Client: The target is an ArsR family transcriptional regulator from Gammaproteobacteria.

Target sequence: MVATTHSLTDETNSVNREAVIQLLKAMANEHRLSILCSLRDGEVAVSELSRTLPLSQSALSQHLAWLRGQKLVTTRRQAQCIYYRLCDDKVSRIIQLLNQLYCEPEHGDASA

Starting nanobody, numbered sequentially: EVQLVESGGGLVQAGGSLRLSCVASGITLSRFYLAWYRQPPGNERDWVATISRSSTNYADSVKGRFTVSRDNAKNTLYLQMNSLEPEDTATYYCWDNFGGIWGQGTLVTVSS

Predicted structure:
């Protein structure tokens, strides 16, 4: 049994809360949410994101830099191409939950 | 049971026009990024147009000929296709970026 559970739990809760806040802040922008959604099924070349998203290249670059800085996305280089991918499955799982909450029929209790 | 259903495809002479519709059920079409893609016979699915809350973007091959729009009251995404060319022959799909879902497609055939 860890005798310092109280102090570690307090510090762990503060770190976890900060990470949650940063994730929510990143997703609370139409353009960043759309970028993250585009990456849910695998990596995408930055040239493809630039071509298909209705953003200027400078705006896209700024959003991607922010997402990289928050450790939500990472890059891979192959020859002259840069590919973006989600760092882990937290974002995709949240997008899936949001789809379930907003895209599923409302649970109606007919007993009322 | 989220579904996107495209309609409005058919056979048209080169130079003609068609208007495609994509109606969503079980989901309110996102005010985020919605898109049209097309798949020519024997080829991969290719991006056509994207619409966001404030902006649109088009593939170079359709720019000036195609217009994407939406009617939020009807939960419907549209693609107006003018000056159609035989190269536009394809199955056209709508895509909801946030939902991660595709429609079933509507075939457009442009005869020379």
């Amino acid at each position: 049994m860890v005798a310092t559970t109280h102090s570690l739990t307090d510090e762990t809760n503060s770190v976890n809360r900060e990470a949650v806040i940063q994730l929510l802040k990143a997703m609370a922008n139409e353009h960043r949410l759309s970028i993250l959604c585009s990456l849910r099924d695998g990596e995408v070349a930055v040239s493809e994101l630039s071509r298909t998203l209705p953003l200027s290249q400078s705006a896209l670059s700024q959003h991607l830099a922010w997402l990289r800085g928050q450790k939500l996305v990472t890059t891979r280089r192959q020859a002259q191409c840069i590919y973006y991918r989600l760092c882990d499955d937290k974002v995709s799982r949240i997008i899936q939950l949001l789809n379930q909450l907003y895209c599923e029929p409302e649970h109606g209790d007919a007993s009322a | 049971e989220v579904q996107l259903v495209e309609s409005g495809g058919g056979l048209v002479q080169a130079g003609g026009s068609l208007r495609l519709s994509c109606v969503a059920s079980g989901i309110t079409l996102s005010r985020f990024y919605l898109a049209w893609y097309r798949q020519p016979p024997g080829n991969e699915r290719d991006w056509v147009a994207t619409i966001s809350r404030s902006s649109t973007n088009y593939a170079d091959s359709v720019k000036g000929r195609f217009t994407v729009s939406r009617d939020n009251a009807k939960n419907t995404l549209y693609l107006q296709m003018n000056s159609l060319e035989p190269e536009d022959t394809a199955t056209y799909y709508c895509w909801d970026n946030f939902g991660g879902i595709w429609g079933q497609g509507t075939l457009v055939t442009v005869s020379s």

Consultant: All structures and binding outcomes here are computer predictions, not measurements.

Client: The first trial puts F32Y/N97Q into the nanobody. What happens?

Consultant: Predicted binding is much weaker, and no reliable pose emerges. Originally, F32 in CDR1 rests against the target's E30 and L33, while N97 in CDR3 lies against target S34 and hydrogen-bonds to S38 and, through its own backbone, R40. An added hydroxyl or a longer amide could disturb that fit, but the effects can't be separated.

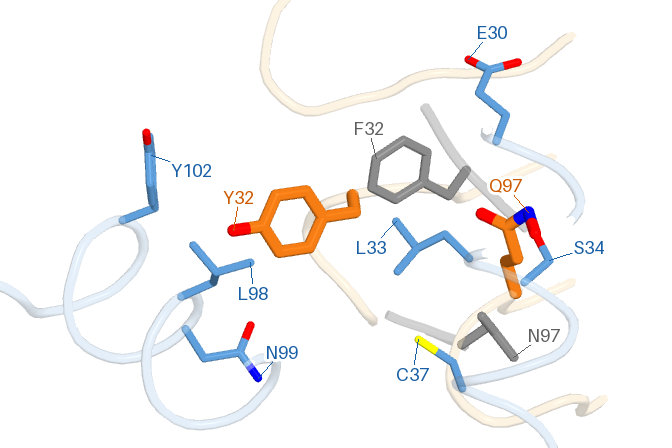
F32Y/N97Q near target E30, L33 and S34, with old side chains gray, new ones orange and target residues blue. Here and below, any dashes link polar atoms that lie close in one sampled model; the description keeps to bonds found in a majority of the models.

Client: What about T56D/N57R in CDR2?

Consultant: Computed binding goes up, and this becomes the current lead. Binder N57 hydrogen-bonds to the backbone of target R51, whereas R57 bonds to the backbone of target S50, L53 and L55, still lying against P54. Arginine's long reach and multiple donors suit exposed carbonyls where a helix gives way to a loop. That is the likelier cause, since binder position 56 only grazes P54 either way.

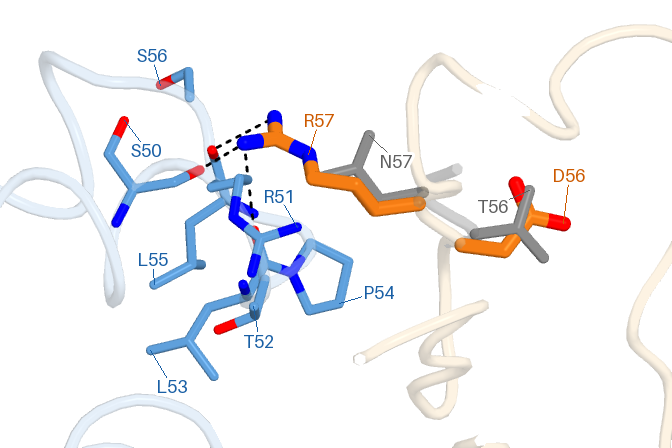
T56D/N57R beside the target stretch from S50 to S56.

Client: And R31Y/N97Q on that lead?

Consultant: It is predicted to bind more weakly. Binder position 31 skims target E30 before and after, while Q97 keeps the asparagine's contacts and adds target C37 and a bond to the S34 backbone. Elsewhere, binder R53 comes away from E30. Removing a positive charge near that glutamate may outweigh the additions.

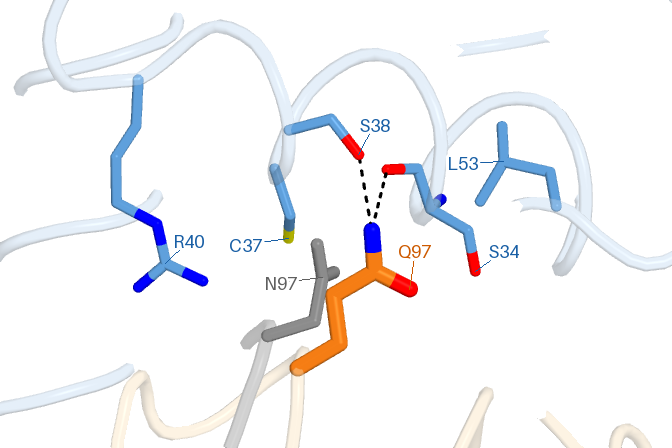
N97Q with target S34, C37, S38 and R40.

Client: How does F32I/Y33A fare in CDR1?

Consultant: Computed binding drops sharply, leaving no dependable pose. In the lead, binder Y33 spans the target's E30, H31, S34, L53 and P54 and hydrogen-bonds to H31. Alanine can neither fill that space nor make the bond, and a branched isoleucine may replace F32's flat ring poorly.

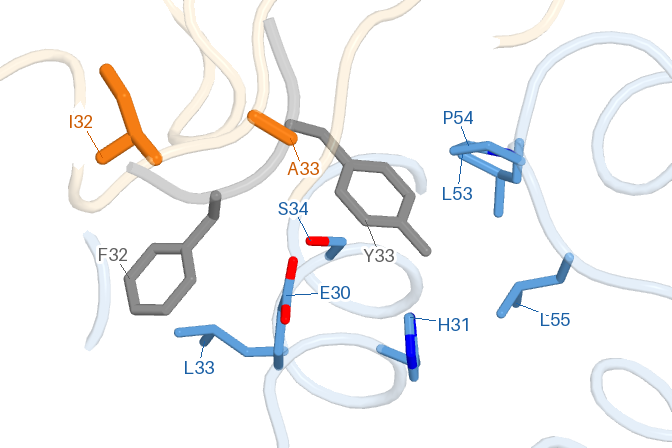
F32I/Y33A, overlaid on the earlier pose, near target E30, H31, L33 and P54.

Client: Next, D56Y/F98L?

Consultant: Predicted binding is far weaker, and the nanobody can't be placed with confidence. Its F98, in CDR3, normally sits among target L33, I95, L98, N99 and C103, with its backbone bonded to R40 and N99. Leucine is hydrophobic too but may underfill this largely nonpolar site. The bulky tyrosine at peripheral position 56 could also contribute.

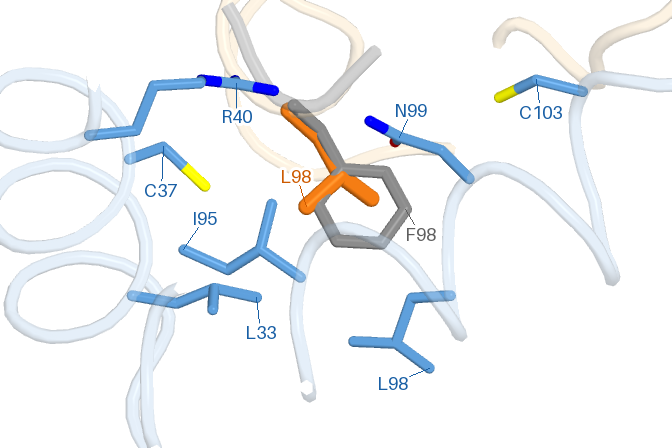
F98L among target L33, I95, L98 and N99.

Client: What does S55T/F98W do?

Consultant: Computed binding falls steeply, with no trustworthy pose. Tryptophan may be too large for F98's site, which would also disturb the backbone bonds there. Threonine, meanwhile, adds a methyl where binder S55 hydrogen-bonds to the backbone of target P54, so the ring isn't the only suspect.

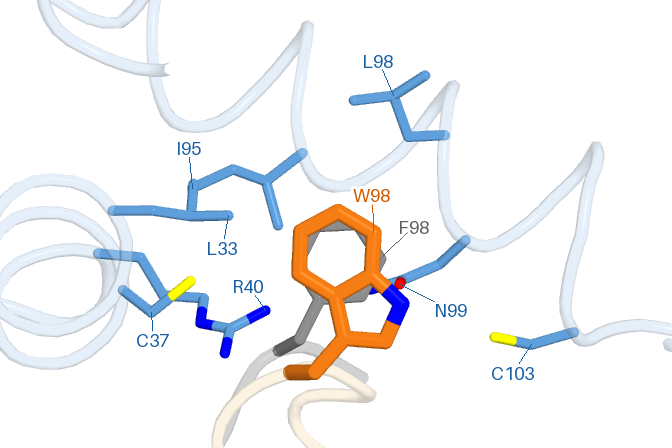
F98W with target L33, R40, L98 and N99.

Client: And T50N/D56I?

Consultant: This variant is predicted to bind much more weakly and has no convincing pose. Binder T50, in CDR2, bonds to the backbone of target T52 and nestles against P54. Asparagine may miss that short-range geometry, though the swap of charge for a hydrophobic group at 56 may matter too.

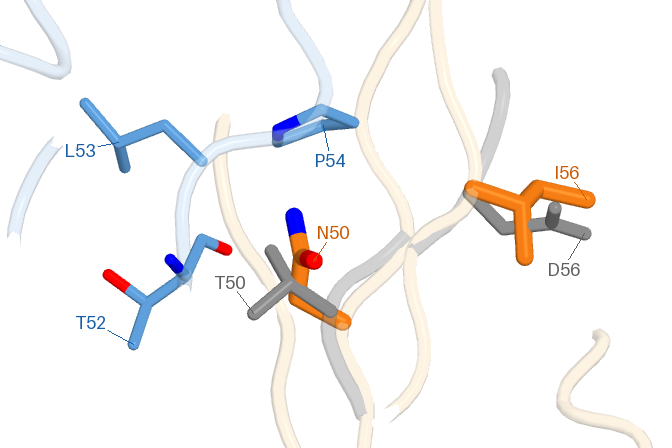
T50N/D56I, superposed on the earlier pose, beside target T52, L53 and P54.

Client: What comes of S55G/R57N?

Consultant: Predicted binding is weaker. Back at asparagine, binder position 57 trades its bonds to the backbone of target S50, L53 and L55 for the original one to R51. Glycine at 55 also gives up the serine's bond to target P54. Both substitutions plausibly loosen the hold on this loop.

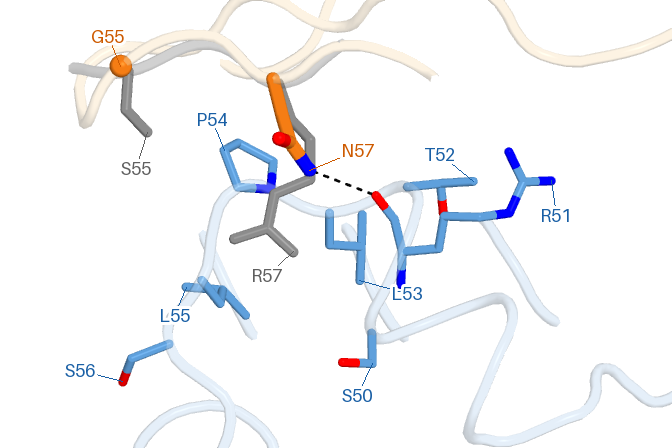
S55G/R57N along target S50 to S56.

Client: How about I27V/Y33S?

Consultant: Computed binding goes down a long way, and no clear pose remains. Serine keeps a hydroxyl but is probably too short to reach target H31 or cover the surface under Y33's ring. Valine also shortens binder I27, a CDR1 residue touching target C103, though that seems the smaller loss.

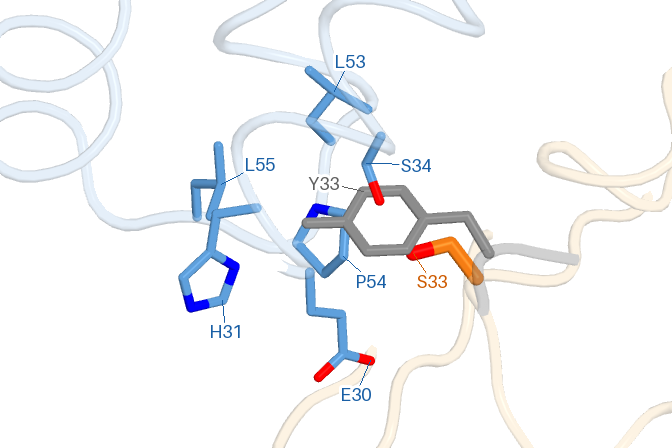
Y33S facing target H31, S34, L53 and P54.

Client: Then N97E/G99H in CDR3?

Consultant: Predicted binding is much weaker, without a credible pose. Glutamate puts a charge where the neutral N97 fits against target S34 and S38, and its side chain can't donate a hydrogen bond. Histidine adds bulk where binder G99 only brushes target R40 and N99. Either could be responsible.

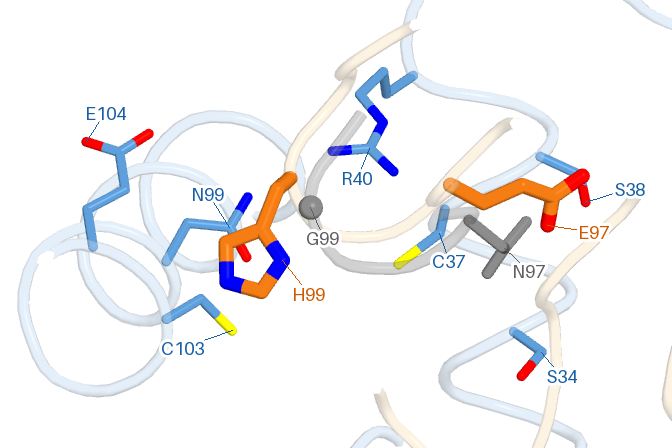
N97E/G99H, placed on the earlier pose, near target S34, S38, R40 and N99.

Client: What about S55D/G100N?

Consultant: The design is predicted to bind more tightly and becomes the current lead. Binder G100, in CDR3, hardly meets target R40, but N100 lies against it and hydrogen-bonds to target D41. Binder D55 loses the serine's bond to target P54, so the gain more plausibly comes from giving that charged loop a polar partner.

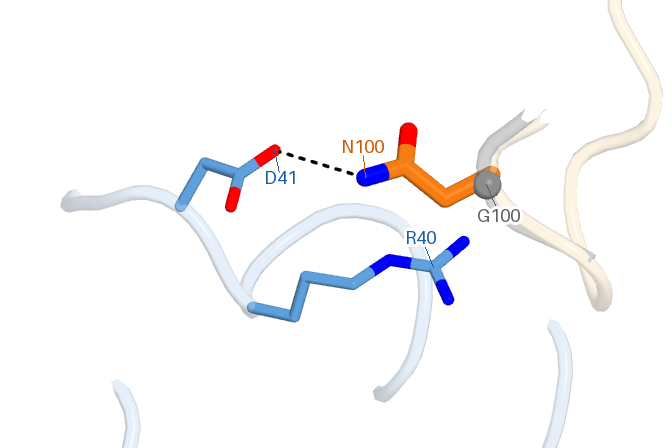
G100N beside target R40 and D41.

Client: How does G26R/R57G/G99H compare with that lead?

Consultant: Computed binding is far lower. Glycine at 57 loses the arginine's bonds to the target backbone and merely skims P54, probably the main cost. Binder R26, in CDR1, only grazes target P105. New contacts, binder H99 against target C103 and binder S52 bonded to target E30, don't compensate.

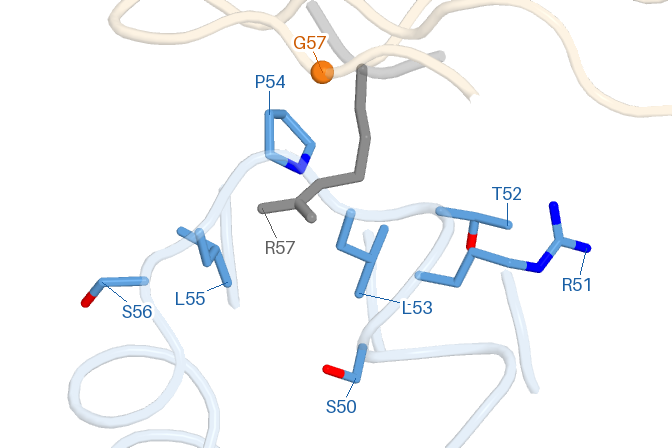
R57G next to target S50, L53, P54 and L55.

Client: And R57N/G99Y?

Consultant: Predicted binding is weaker. Binder Y99 covers target N99, Y102 and C103, a helical surface that glycine leaves mostly bare. But N57 bonds to the backbone of target R51 and L53 and no longer to S50 or L55. Losing the arginine may be masking a useful ring.

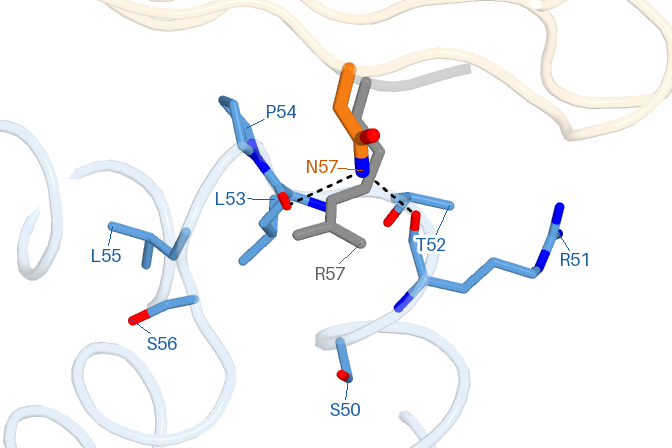
R57N by target S50, R51, L53 and L55.

Client: What happens with Y33L/N97M/N100Y?

Consultant: Computed binding plunges, and the pose is unresolved. Leucine can't reproduce Y33's bond to target H31, methionine lacks N97's amide for target S38, and tyrosine may overshoot target D41. With polar contacts threatened throughout, no single substitution can take the blame.

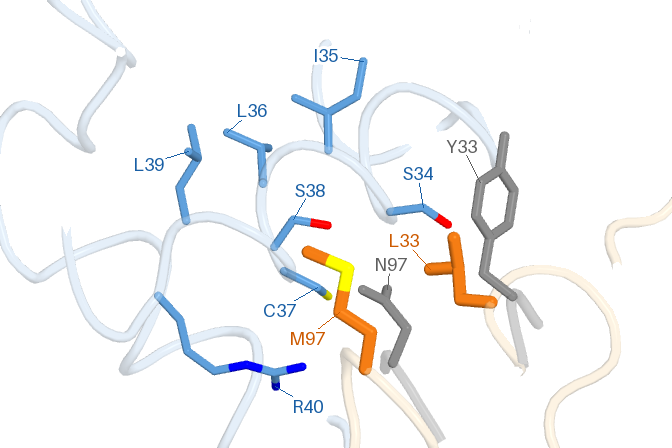
Y33L/N97M, overlaid on the earlier pose, with target S34 to R40.

Client: Next, D56T/N97Q?

Consultant: It is predicted to bind more weakly, which the contacts don't explain. Binder Q97 adds bonds to target S34 and touches C37, binder I101 gains target C103, and T56 grazes target P54 just as aspartate does. The lost negative charge might matter, or glutamine's extra contacts may bring no net benefit.

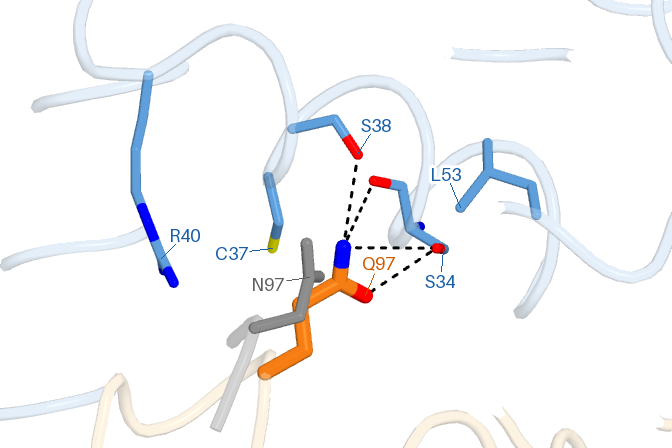
N97Q alongside target S34, C37 and S38.

Client: What about D56N/R57Y?

Consultant: Predicted binding is far weaker, and the nanobody shifts position. Y57 leaves the target loop and only brushes target E30 and H31, while N56 has no lasting contact. Framework W47 loses target R51 and T52, and binder T50 loses its bond to T52. Binder S52 and S54 now bond to E30, and binder Y37 meets T52, without making up the loss. This suggests R57 helps fix the orientation.

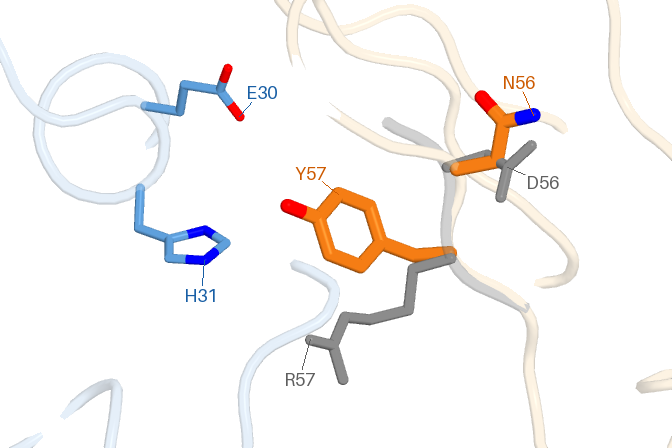
D56N/R57Y near target E30 and H31, with the old binder laid onto the new pose.

Client: And D56S/F98Y?

Consultant: Computed binding goes down heavily, with no reliable placement. Tyrosine would push a hydroxyl toward target L33 and L98, where burying it may be costly. Binder position 56 changes too, but leucine, tryptophan and tyrosine at 98 all accompany large losses, suggesting a close fit for phenylalanine.

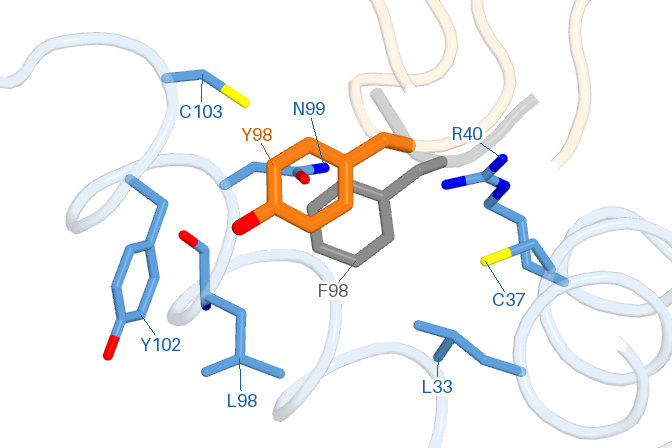
F98Y, superposed on the earlier pose, among target L33, L98 and N99.

Client: How does G26P/N97S do?

Consultant: Predicted binding is much weaker, and no pose can be trusted. Serine may be too short to keep N97's bond to target S38. Binder G26 only skirts target C103, E104 and P105, but proline restricts the backbone and could reshape CDR1.

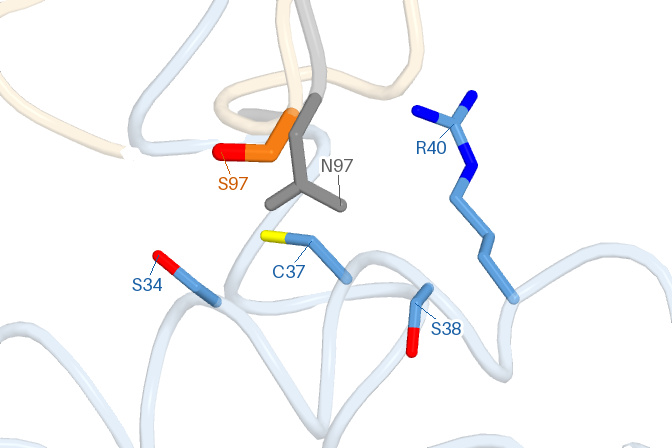
N97S near target S34, S38 and R40.

Client: What about L34M/N97Q/G99F?

Consultant: Computed binding goes up, making this the current lead. Binder F99 lies across target N99, Y102 and C103, and Q97 again adds bonds to target S34 and contact with C37. Binder F32 gains target S34, while I27 loses C103. Binder position 34 has no stable target contact either way. Since the earlier N97Q variants all lose ground, the new ring is a plausible driver, but nothing isolates it.

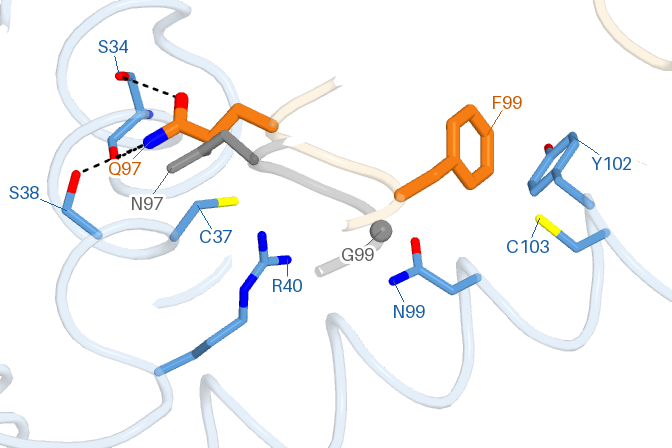
N97Q/G99F with target S34, C37, N99, Y102 and C103.

Client: Which design is best overall?

Consultant: That one, carrying L34M/S55D/T56D/N57R/N97Q/G99F/G100N. Its interface is confidently modelled, and its predicted binding is far stronger than the starting nanobody's.

Final sequence: EVQLVESGGGLVQAGGSLRLSCVASGITLSRFYMAWYRQPPGNERDWVATISRSDDRYADSVKGRFTVSRDNAKNTLYLQMNSLEPEDTATYYCWDQFFNIWGQGTLVTVSS

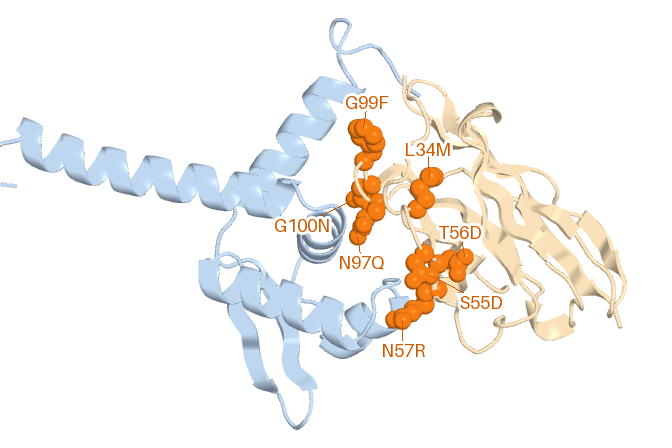
The final complex, with the target pale blue, the binder pale orange and side chains that differ from the start as orange spheres.

Client: So what does this target want from a binder?

Consultant: The predictions favor aromatic rings against its helices and hydrogen-bond donors along its exposed backbone. On the binder, that means F98 against target L33 and L98, F32 against E30 and L33, and Y33 reaching from H31 to P54. In CDR2, they favor a long donor, R57, for the backbone of target S50, L53 and L55, with a compact T50 at target T52 and framework W47 alongside.

Binder position 97 appears to need a neutral amide for target S34 and S38, with no clear preference between asparagine and glutamine. A phenylalanine at 99 to cover target Y102 and C103 and an asparagine at 100 beside target R40 both accompany gains, although the bond to D41 is absent from the final model. The best design also has aspartates at 55 and 56, whose contribution is unclear.

The predictions argue against shrinking binder Y33, replacing F32, F98, T50 or R57, or giving up the amide at 97. Every trial combines substitutions, so these preferences are inferences, best supported where the pattern repeats: binder positions 33, 57, 97 and 98.